Engineer: The target is a nuclear transport factor 2 family protein from Methanobrevibacter, possibly just one domain of it, and the binder is a 67-residue minibinder.

Target sequence: MANLDKETEEKILEIVEKYQKENTKLLNYLITDDEITFFSPIANGSEITASDLQKVAEILDGSFEGMEIVNQEYRFKFKMGI

Starting binder: PPPGERVLTHTIEAGGYRLNIVVIEDLETGEVRFRFFPIELEPVDLREINEAASRIFSDVLAAYAAR

Backbone model:
Amino acid sequence: MANLDKETEEKILEIVEKYQKENTKLLNYLITDDEITFFSPIANGSEITASDLQKVAEILDGSFEGMEIVNQEYRFKFKMGI
Amino acid sequence: PPPGERVLTHTIEAGGYRLNIVVIEDLETGEVRFRFFPIELEPVDLREINEAASRIFSDVLAAYAAR
């Protein structure tokens, strides 16, 4: 699966849009097998709520897998299709 | 910590890197916020930091979901 379907993409964007850079209406992600990774640049102090992470997991019908820092980005990983 | 909030700071230091994860609970609404601040000391290997950070996030999320 290379991309989320449009409906799912829009649902997730509605939740995470407030954390993205101003004027960005695109969801930054990469899917490998059953794992999806969302990218957030480190440029400033970062913040996210537990409720929003939970909502993303629920939309994916999946679970939170972890957070990592790679190449000056925060990456939030979820497993899809439990 | 400010009145009306419960704050717990996790500091992870490994591989020449320091990550602070601040977990903030709003006692009036029950909402939980993560704030996180990487401090690059001398990054060689982030694997240990990433594993610890993932556990902190996952543990907090599991507790939040159980409420």
């Amino acid at each position: 699966m290379a991309n989320l379907d449009k409906e799912t993409e829009e649902k997730i964007l509605e939740i995470v849009e407030k954390y993205q850079k101003e004027n960005t209406k695109l969801l930054n992600y990469l899917i490998t097998d059953d794992e999806i990774t969302f990218f957030s640049p480190i440029a400033n102090g970062s913040e996210i709520t537990a409720s929003d992470l939970q909502k993303v997991a629920e939309i994916l019908d999946g679970s939170f897998e972890g957070m990592e820092i790679v190449n000056q980005e925060y990456r939030f990983k979820f497993k899809m299709g439990i | 910590p400010p009145p009306g909030e419960r704050v717990l700071t996790h500091t992870i230091e490994a591989g020449g890197y320091r990550l602070n994860i601040v977990v903030i609970e709003d006692l009036e609404t029950g909402e939980v916020r993560f704030r996180f601040f990487p401090i690059e000391l001398e990054p060689v290997d982030l694997r240990e930091i990433n594993e610890a950070a993932s556990r902190i996030f996952s543990d907090v999320l599991a507790a939040y979901a159980a409420r």

Where do they meet?

Analyst: The site centres on the target's strand G45 to T49, with the loop before it, the helix after it, and strand residues including F64, M67, I69, Y74 and F76. The binder pairs its third strand with the target's backbone and lays its helix alongside. All structures and mutation effects here come from computed predictions, not measurements.

Engineer: Does N50F in the binder cost us anything in predicted binding?

Analyst: No, it is predicted to gain binding, and we keep it. In the binder's helix, N50 touches target E68 and hydrogen-bonds to the backbone of target I69. Phenylalanine gives up that bond but lies against both residues. The added nonpolar contact may outweigh the loss, though neighbouring contacts also shift.

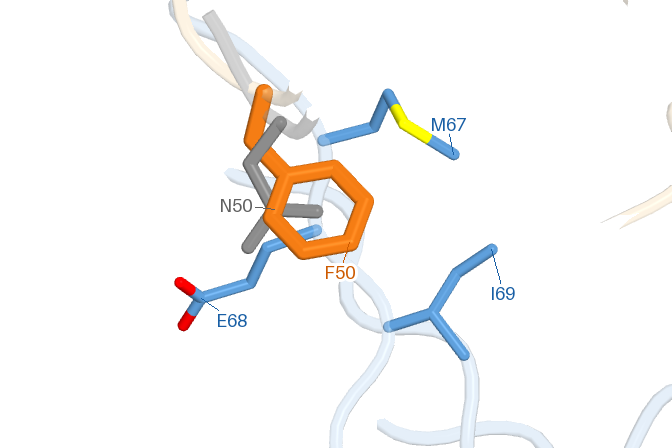
N50F beside target M67, E68 and I69, with the old side chain gray, the new one orange and target residues blue. Here and below, any dashes link polar atoms that lie close in one sampled model; the description keeps to bonds found in a majority of the models.

Engineer: Would you expect E31Y to help the binder engage the target?

Analyst: No, it should hinder engagement, so E31 stays. This third-strand glutamate rests against target T49, whereas tyrosine finds no lasting partner, and binder F36 loses touch with target I42. The ring seems a poor fit for this end of the strand.

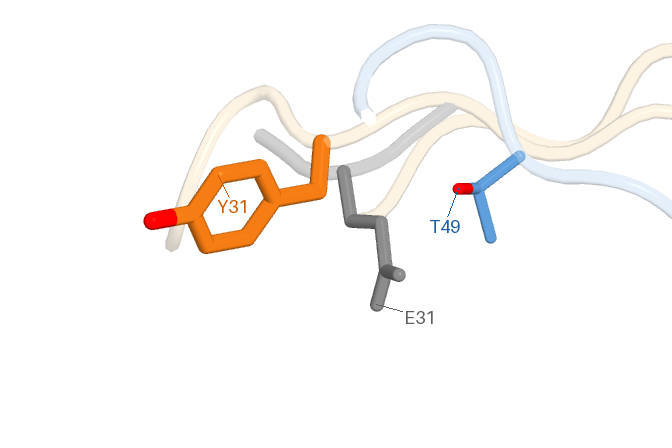
E31Y beside target T49.

Engineer: For the F50I variant, which way does predicted binding move?

Analyst: Downward, so we keep F50. Isoleucine still touches target E68 but no longer I69, although other binder contacts with I69 come and go. Being hydrophobic is apparently not enough: this short, branched side chain offers neither the ring's reach nor asparagine's hydrogen bond.

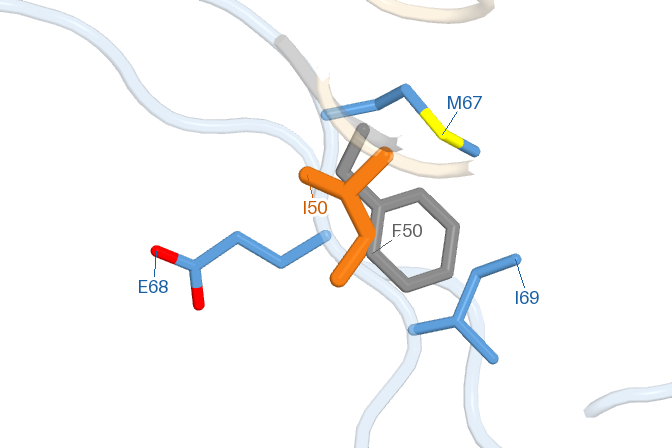
F50I beside target M67, E68 and I69.

Engineer: Is the variant with L19A and F34Y expected to bind worse?

Analyst: Yes, far worse in the prediction, and both are dropped. Binder L19, on the second strand, only grazes target I69. Binder F34, on the third, pairs its backbone with target I48 and nestles against I48, A50 and L53. The variant cannot be placed reliably on the target. Burying a hydroxyl could be costly, as could removing leucine's bulk from the binder's fold, but the effects cannot be separated.

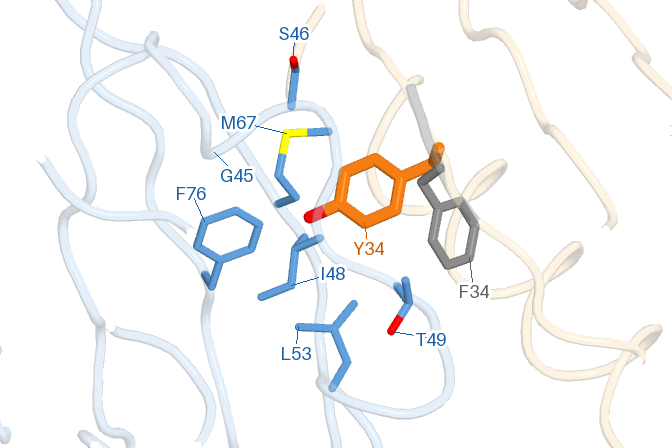
F34Y among target residues including I48, L53, M67 and F76.

Engineer: Comment on whether F34M with F36N favours or disfavours binding.

Analyst: The pair strongly disfavours predicted binding and is set aside. Both rings project from the same face of the binder's strand, with F36 against target I42, Y74 and F76. Without them, no dependable arrangement emerges. A flexible methionine and a polar asparagine probably cover this hydrophobic surface poorly, though neither can be blamed alone.

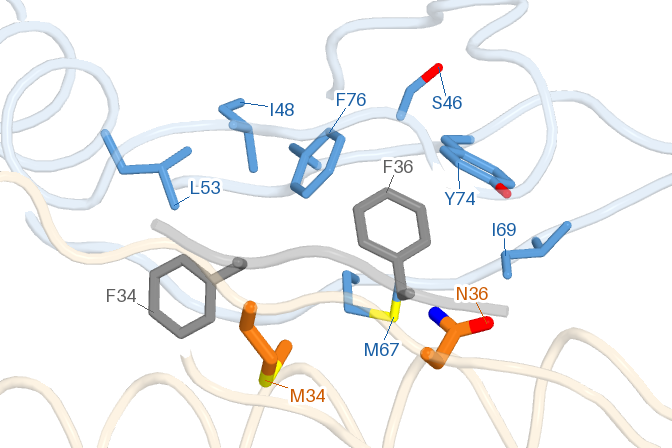
F34M and F36N laid onto the earlier design's pose, near target I48, L53, Y74 and F76.

Engineer: Does F36Y cost us anything?

Analyst: No cost; predicted binding holds about level, and without a gain F36 stays. Tyrosine keeps the contacts with target Y74 and F76, trades I42 for S46 and E47, and makes its backbone hydrogen bond with S46 instead of G45. Either aromatic ring appears to serve here.

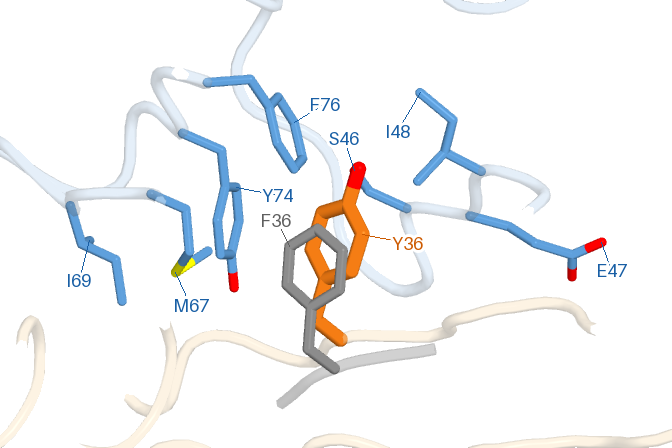
F36Y near target S46, E47, Y74 and F76.

Engineer: Would you expect P38L to help?

Analyst: Yes, it should help, and it joins F50 in the best design so far. Like proline, leucine at this third-strand position touches target I69 and Y74, but it adds a hydrogen bond from its backbone to Y74. Binder L46 also regains target I69. Proline lacks an amide hydrogen and restricts the backbone, so leucine may let the strand settle more comfortably.

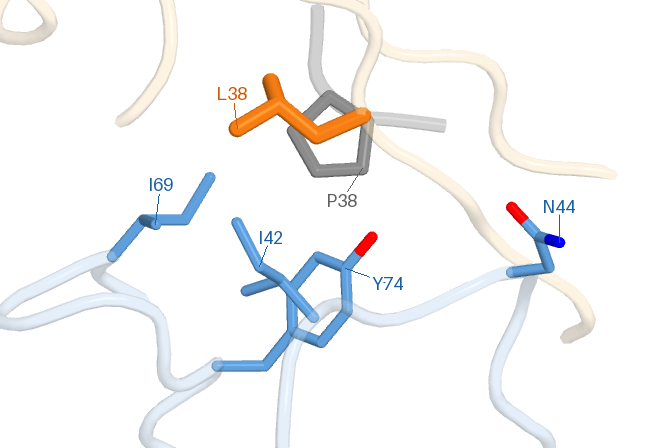
P38L near target I42, N44, I69 and Y74.

Engineer: For the variant combining F50N and F57I, what is the direction of any change?

Analyst: Upward: predicted binding improves greatly, and both helix mutations are carried forward. N50 recovers its hydrogen bond to the backbone of target I69. F57 touches target L53, F64, M67 and F76, while the smaller isoleucine keeps just F64 and M67. Binder F36 now reaches target I48 and M67, and binder L19 meets I69, although L38 loses its bond to target Y74. Less bulk at 57 may let the neighbours fit closer. Since asparagine does worse than phenylalanine at 50 in the earlier setting, that reading is plausible, but no variant isolates F57I.

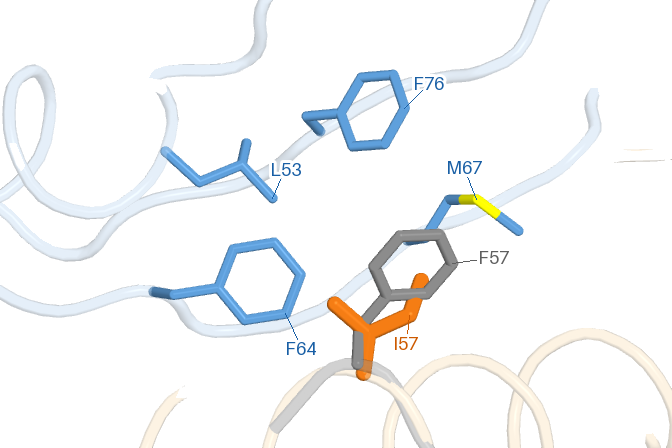
F57I near target L53, F64, M67 and F76.

Engineer: Is the F34K variant predicted to bind worse?

Analyst: Yes, far worse, so F34 remains. Its ring sits against target I48, A50 and L53, and with lysine the binder has no convincing placement. The likely reason is that this nonpolar patch offers nothing to compensate a buried charge.

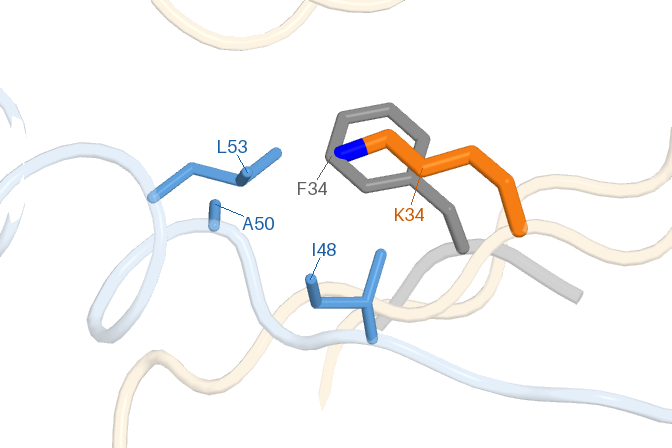
F34K laid onto the earlier design's pose, near target I48, A50 and L53.

Engineer: Does A65K favour or disfavour binding?

Analyst: It disfavours modelled binding, and we leave it out. Near the end of the binder's helix, alanine scarcely reaches target Q54, while the longer lysine lies against it. That added contact does not explain the decline.

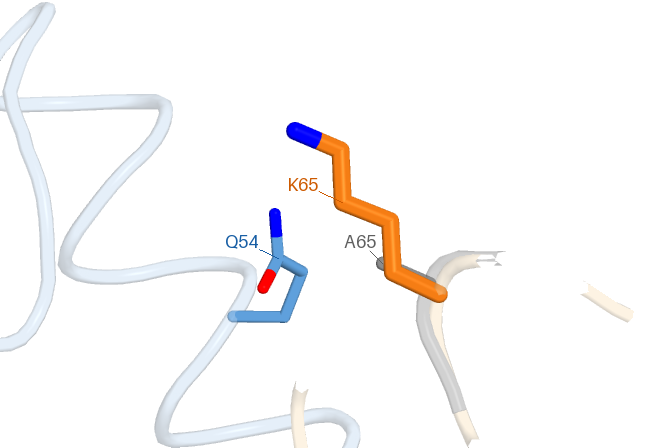
A65K beside target Q54.

Engineer: Does going back with L38P cost us anything?

Analyst: Yes, a great deal of predicted binding is lost, so L38 stays. In the best design so far, it makes a backbone hydrogen bond to target N44 and leans on I69. Proline only brushes target I42, N44 and Y74, and binder F37 loses its contact with N44. Again, proline's constrained backbone seems ill suited to this end of the strand.

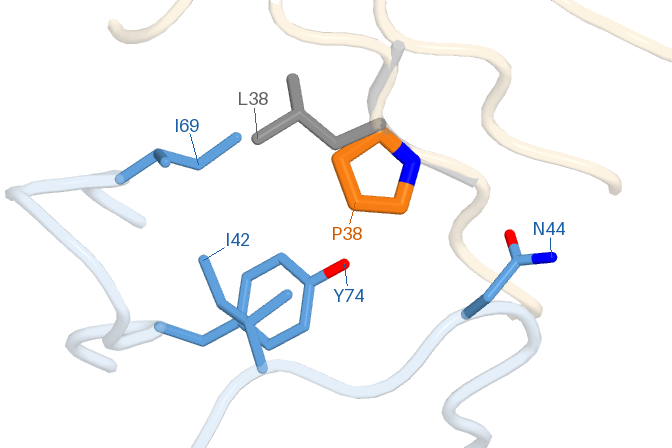
L38P near target I42, N44, I69 and Y74.

Engineer: Would you expect S54V to help engagement?

Analyst: No, it should hinder it, and serine is retained. From the binder's helix, S54 sits against target G66 and hydrogen-bonds to the backbone of M67. Valine makes only glancing contact with M67. It has no hydroxyl, and its branched shape probably fits badly so close to the target's backbone.

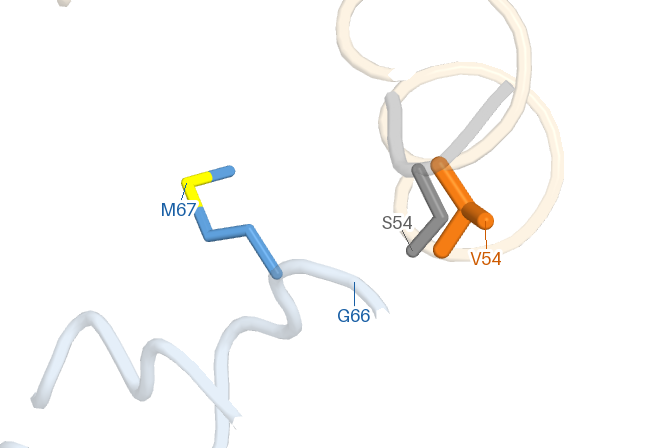
S54V beside target G66 and M67.

Engineer: For S54L together with I57W, which way does binding go?

Analyst: Sharply downward in the prediction, so neither is kept. L54 has no stable contact in place of serine's hydrogen bond, while W57 touches target F64, G66 and M67. Farther along the helix, binder L61 loses target A50 and L53, and binder Y64 loses S51. The combined bulk may push the helix out of position, though each mutation's share is unknown.

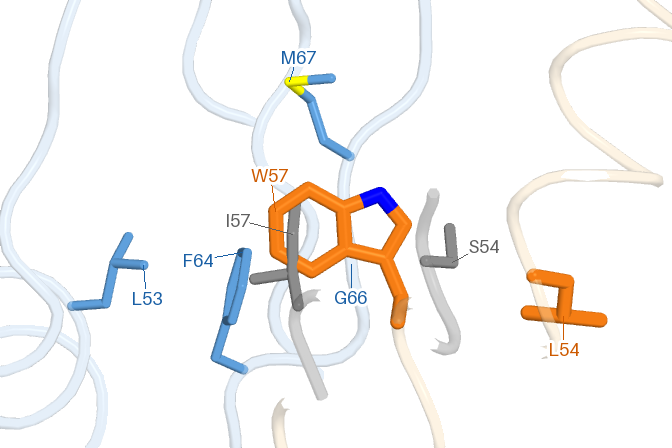
S54L and I57W near target L53, F64, G66 and M67.

Engineer: Is the variant with V32I and A65K going to bind worse?

Analyst: Yes, it is predicted to, and both are discarded. At third-strand position 32, isoleucine preserves valine's backbone hydrogen bond and packing with target A50. K65 again meets target Q54, and binder E31 gains a hydrogen bond to the backbone of target S51. These contacts do not account for the result. A65K is unfavourable alone, so V32I need not be responsible.

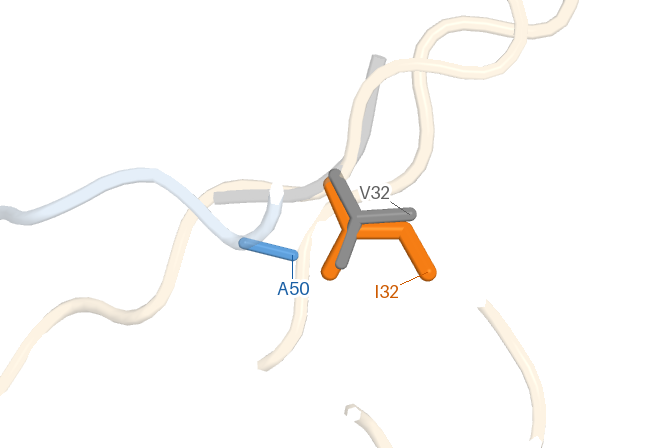
V32I beside target A50.

Engineer: Comment on whether V32T with L46R favours binding.

Analyst: The pair disfavours computed binding, and the best design so far stands. Threonine keeps valine's contacts with target A50. In the binder's loop, arginine touches target I69 as leucine does and adds a hydrogen bond to its backbone. Binder E31 and L38 also gain contacts, with target S51 and I42 respectively. Stripping water from more polar side chains might offset these gains, but the contacts themselves give no explanation.

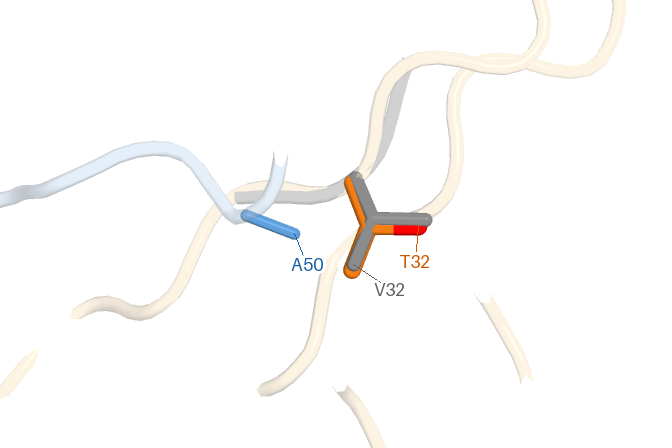
V32T beside target A50.

Engineer: Does L61A cost us anything in binding?

Analyst: Yes, the predicted loss is large, so we keep leucine. From the binder's helix, L61 spans target A50, L53 and F64, while alanine holds on to none of them. A lone methyl group presumably leaves a gap over this hydrophobic patch.

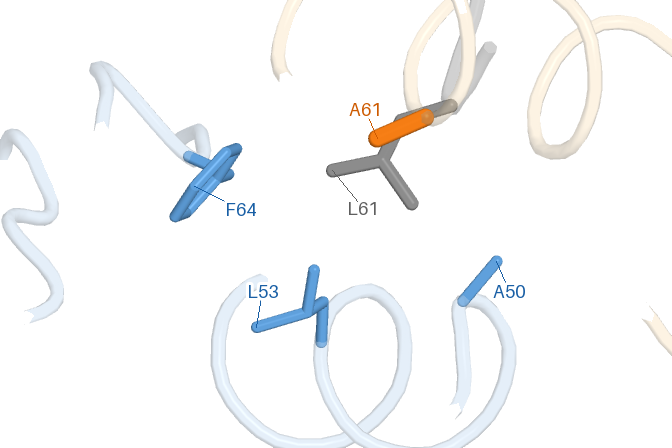
L61A near target A50, L53 and F64.

Engineer: Would you expect L61V to help?

Analyst: No, it should hinder engagement, though less than alanine, and L61 stays. Valine still touches target A50, L53 and F64. Binder S58 gains a hydrogen bond to the backbone of target E65, and binder A65 meets Q54. No lost contact explains the decline; valine may fill the space less snugly, and it generally suits helices less well.

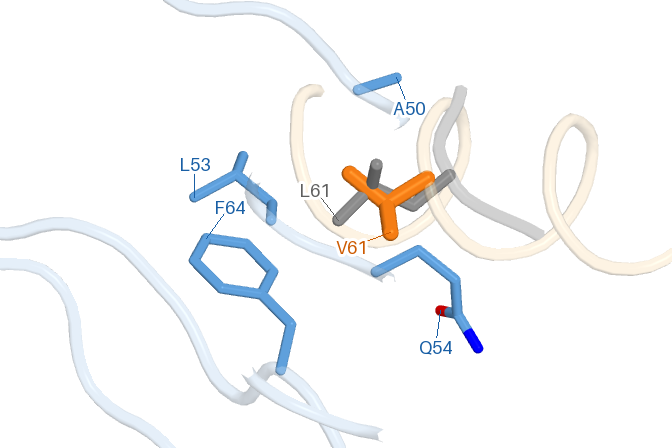
L61V near target A50, L53, Q54 and F64.

Engineer: Which design is best overall?

Analyst: The one carrying P38L and F57I, with position 50 back at its original asparagine. It is predicted to bind far better than the start, with a confidently modelled interface.

Final binder: PPPGERVLTHTIEAGGYRLNIVVIEDLETGEVRFRFFLIELEPVDLREINEAASRIISDVLAAYAAR

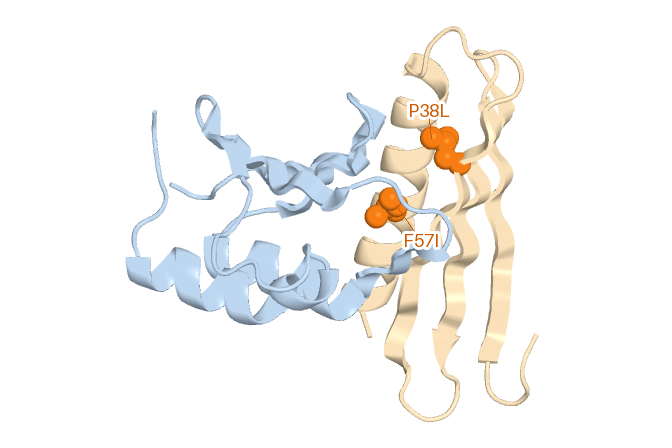
The whole final complex, with the target pale blue, the binder pale orange and side chains that differ from the start as orange spheres.

Engineer: So what does this target want from a binder?

Analyst: The predictions favour a strand that pairs with the target's backbone through binder V32, F34 and F36. They prefer phenylalanine at 34, against target I48, A50 and L53, an aromatic ring at 36, against target Y74 and F76, and leucine over proline at 38. Binder R33 and R35 form salt bridges with target E47, though no variant tests them.

On the binder's helix, they favour a small hydrogen-bonding serine at 54 and a full-sized leucine at 61. Isoleucine at 57, against target F64 and M67, does best in combination with asparagine at 50.

They argue against charge at 34, tyrosine at 31, isoleucine at 50, added bulk across 54 and 57, a shorter side chain at 61 and lysine at 65. Extra contacts alone are a poor guide: fit over the hydrophobic patch and along the target's backbone appears to matter more.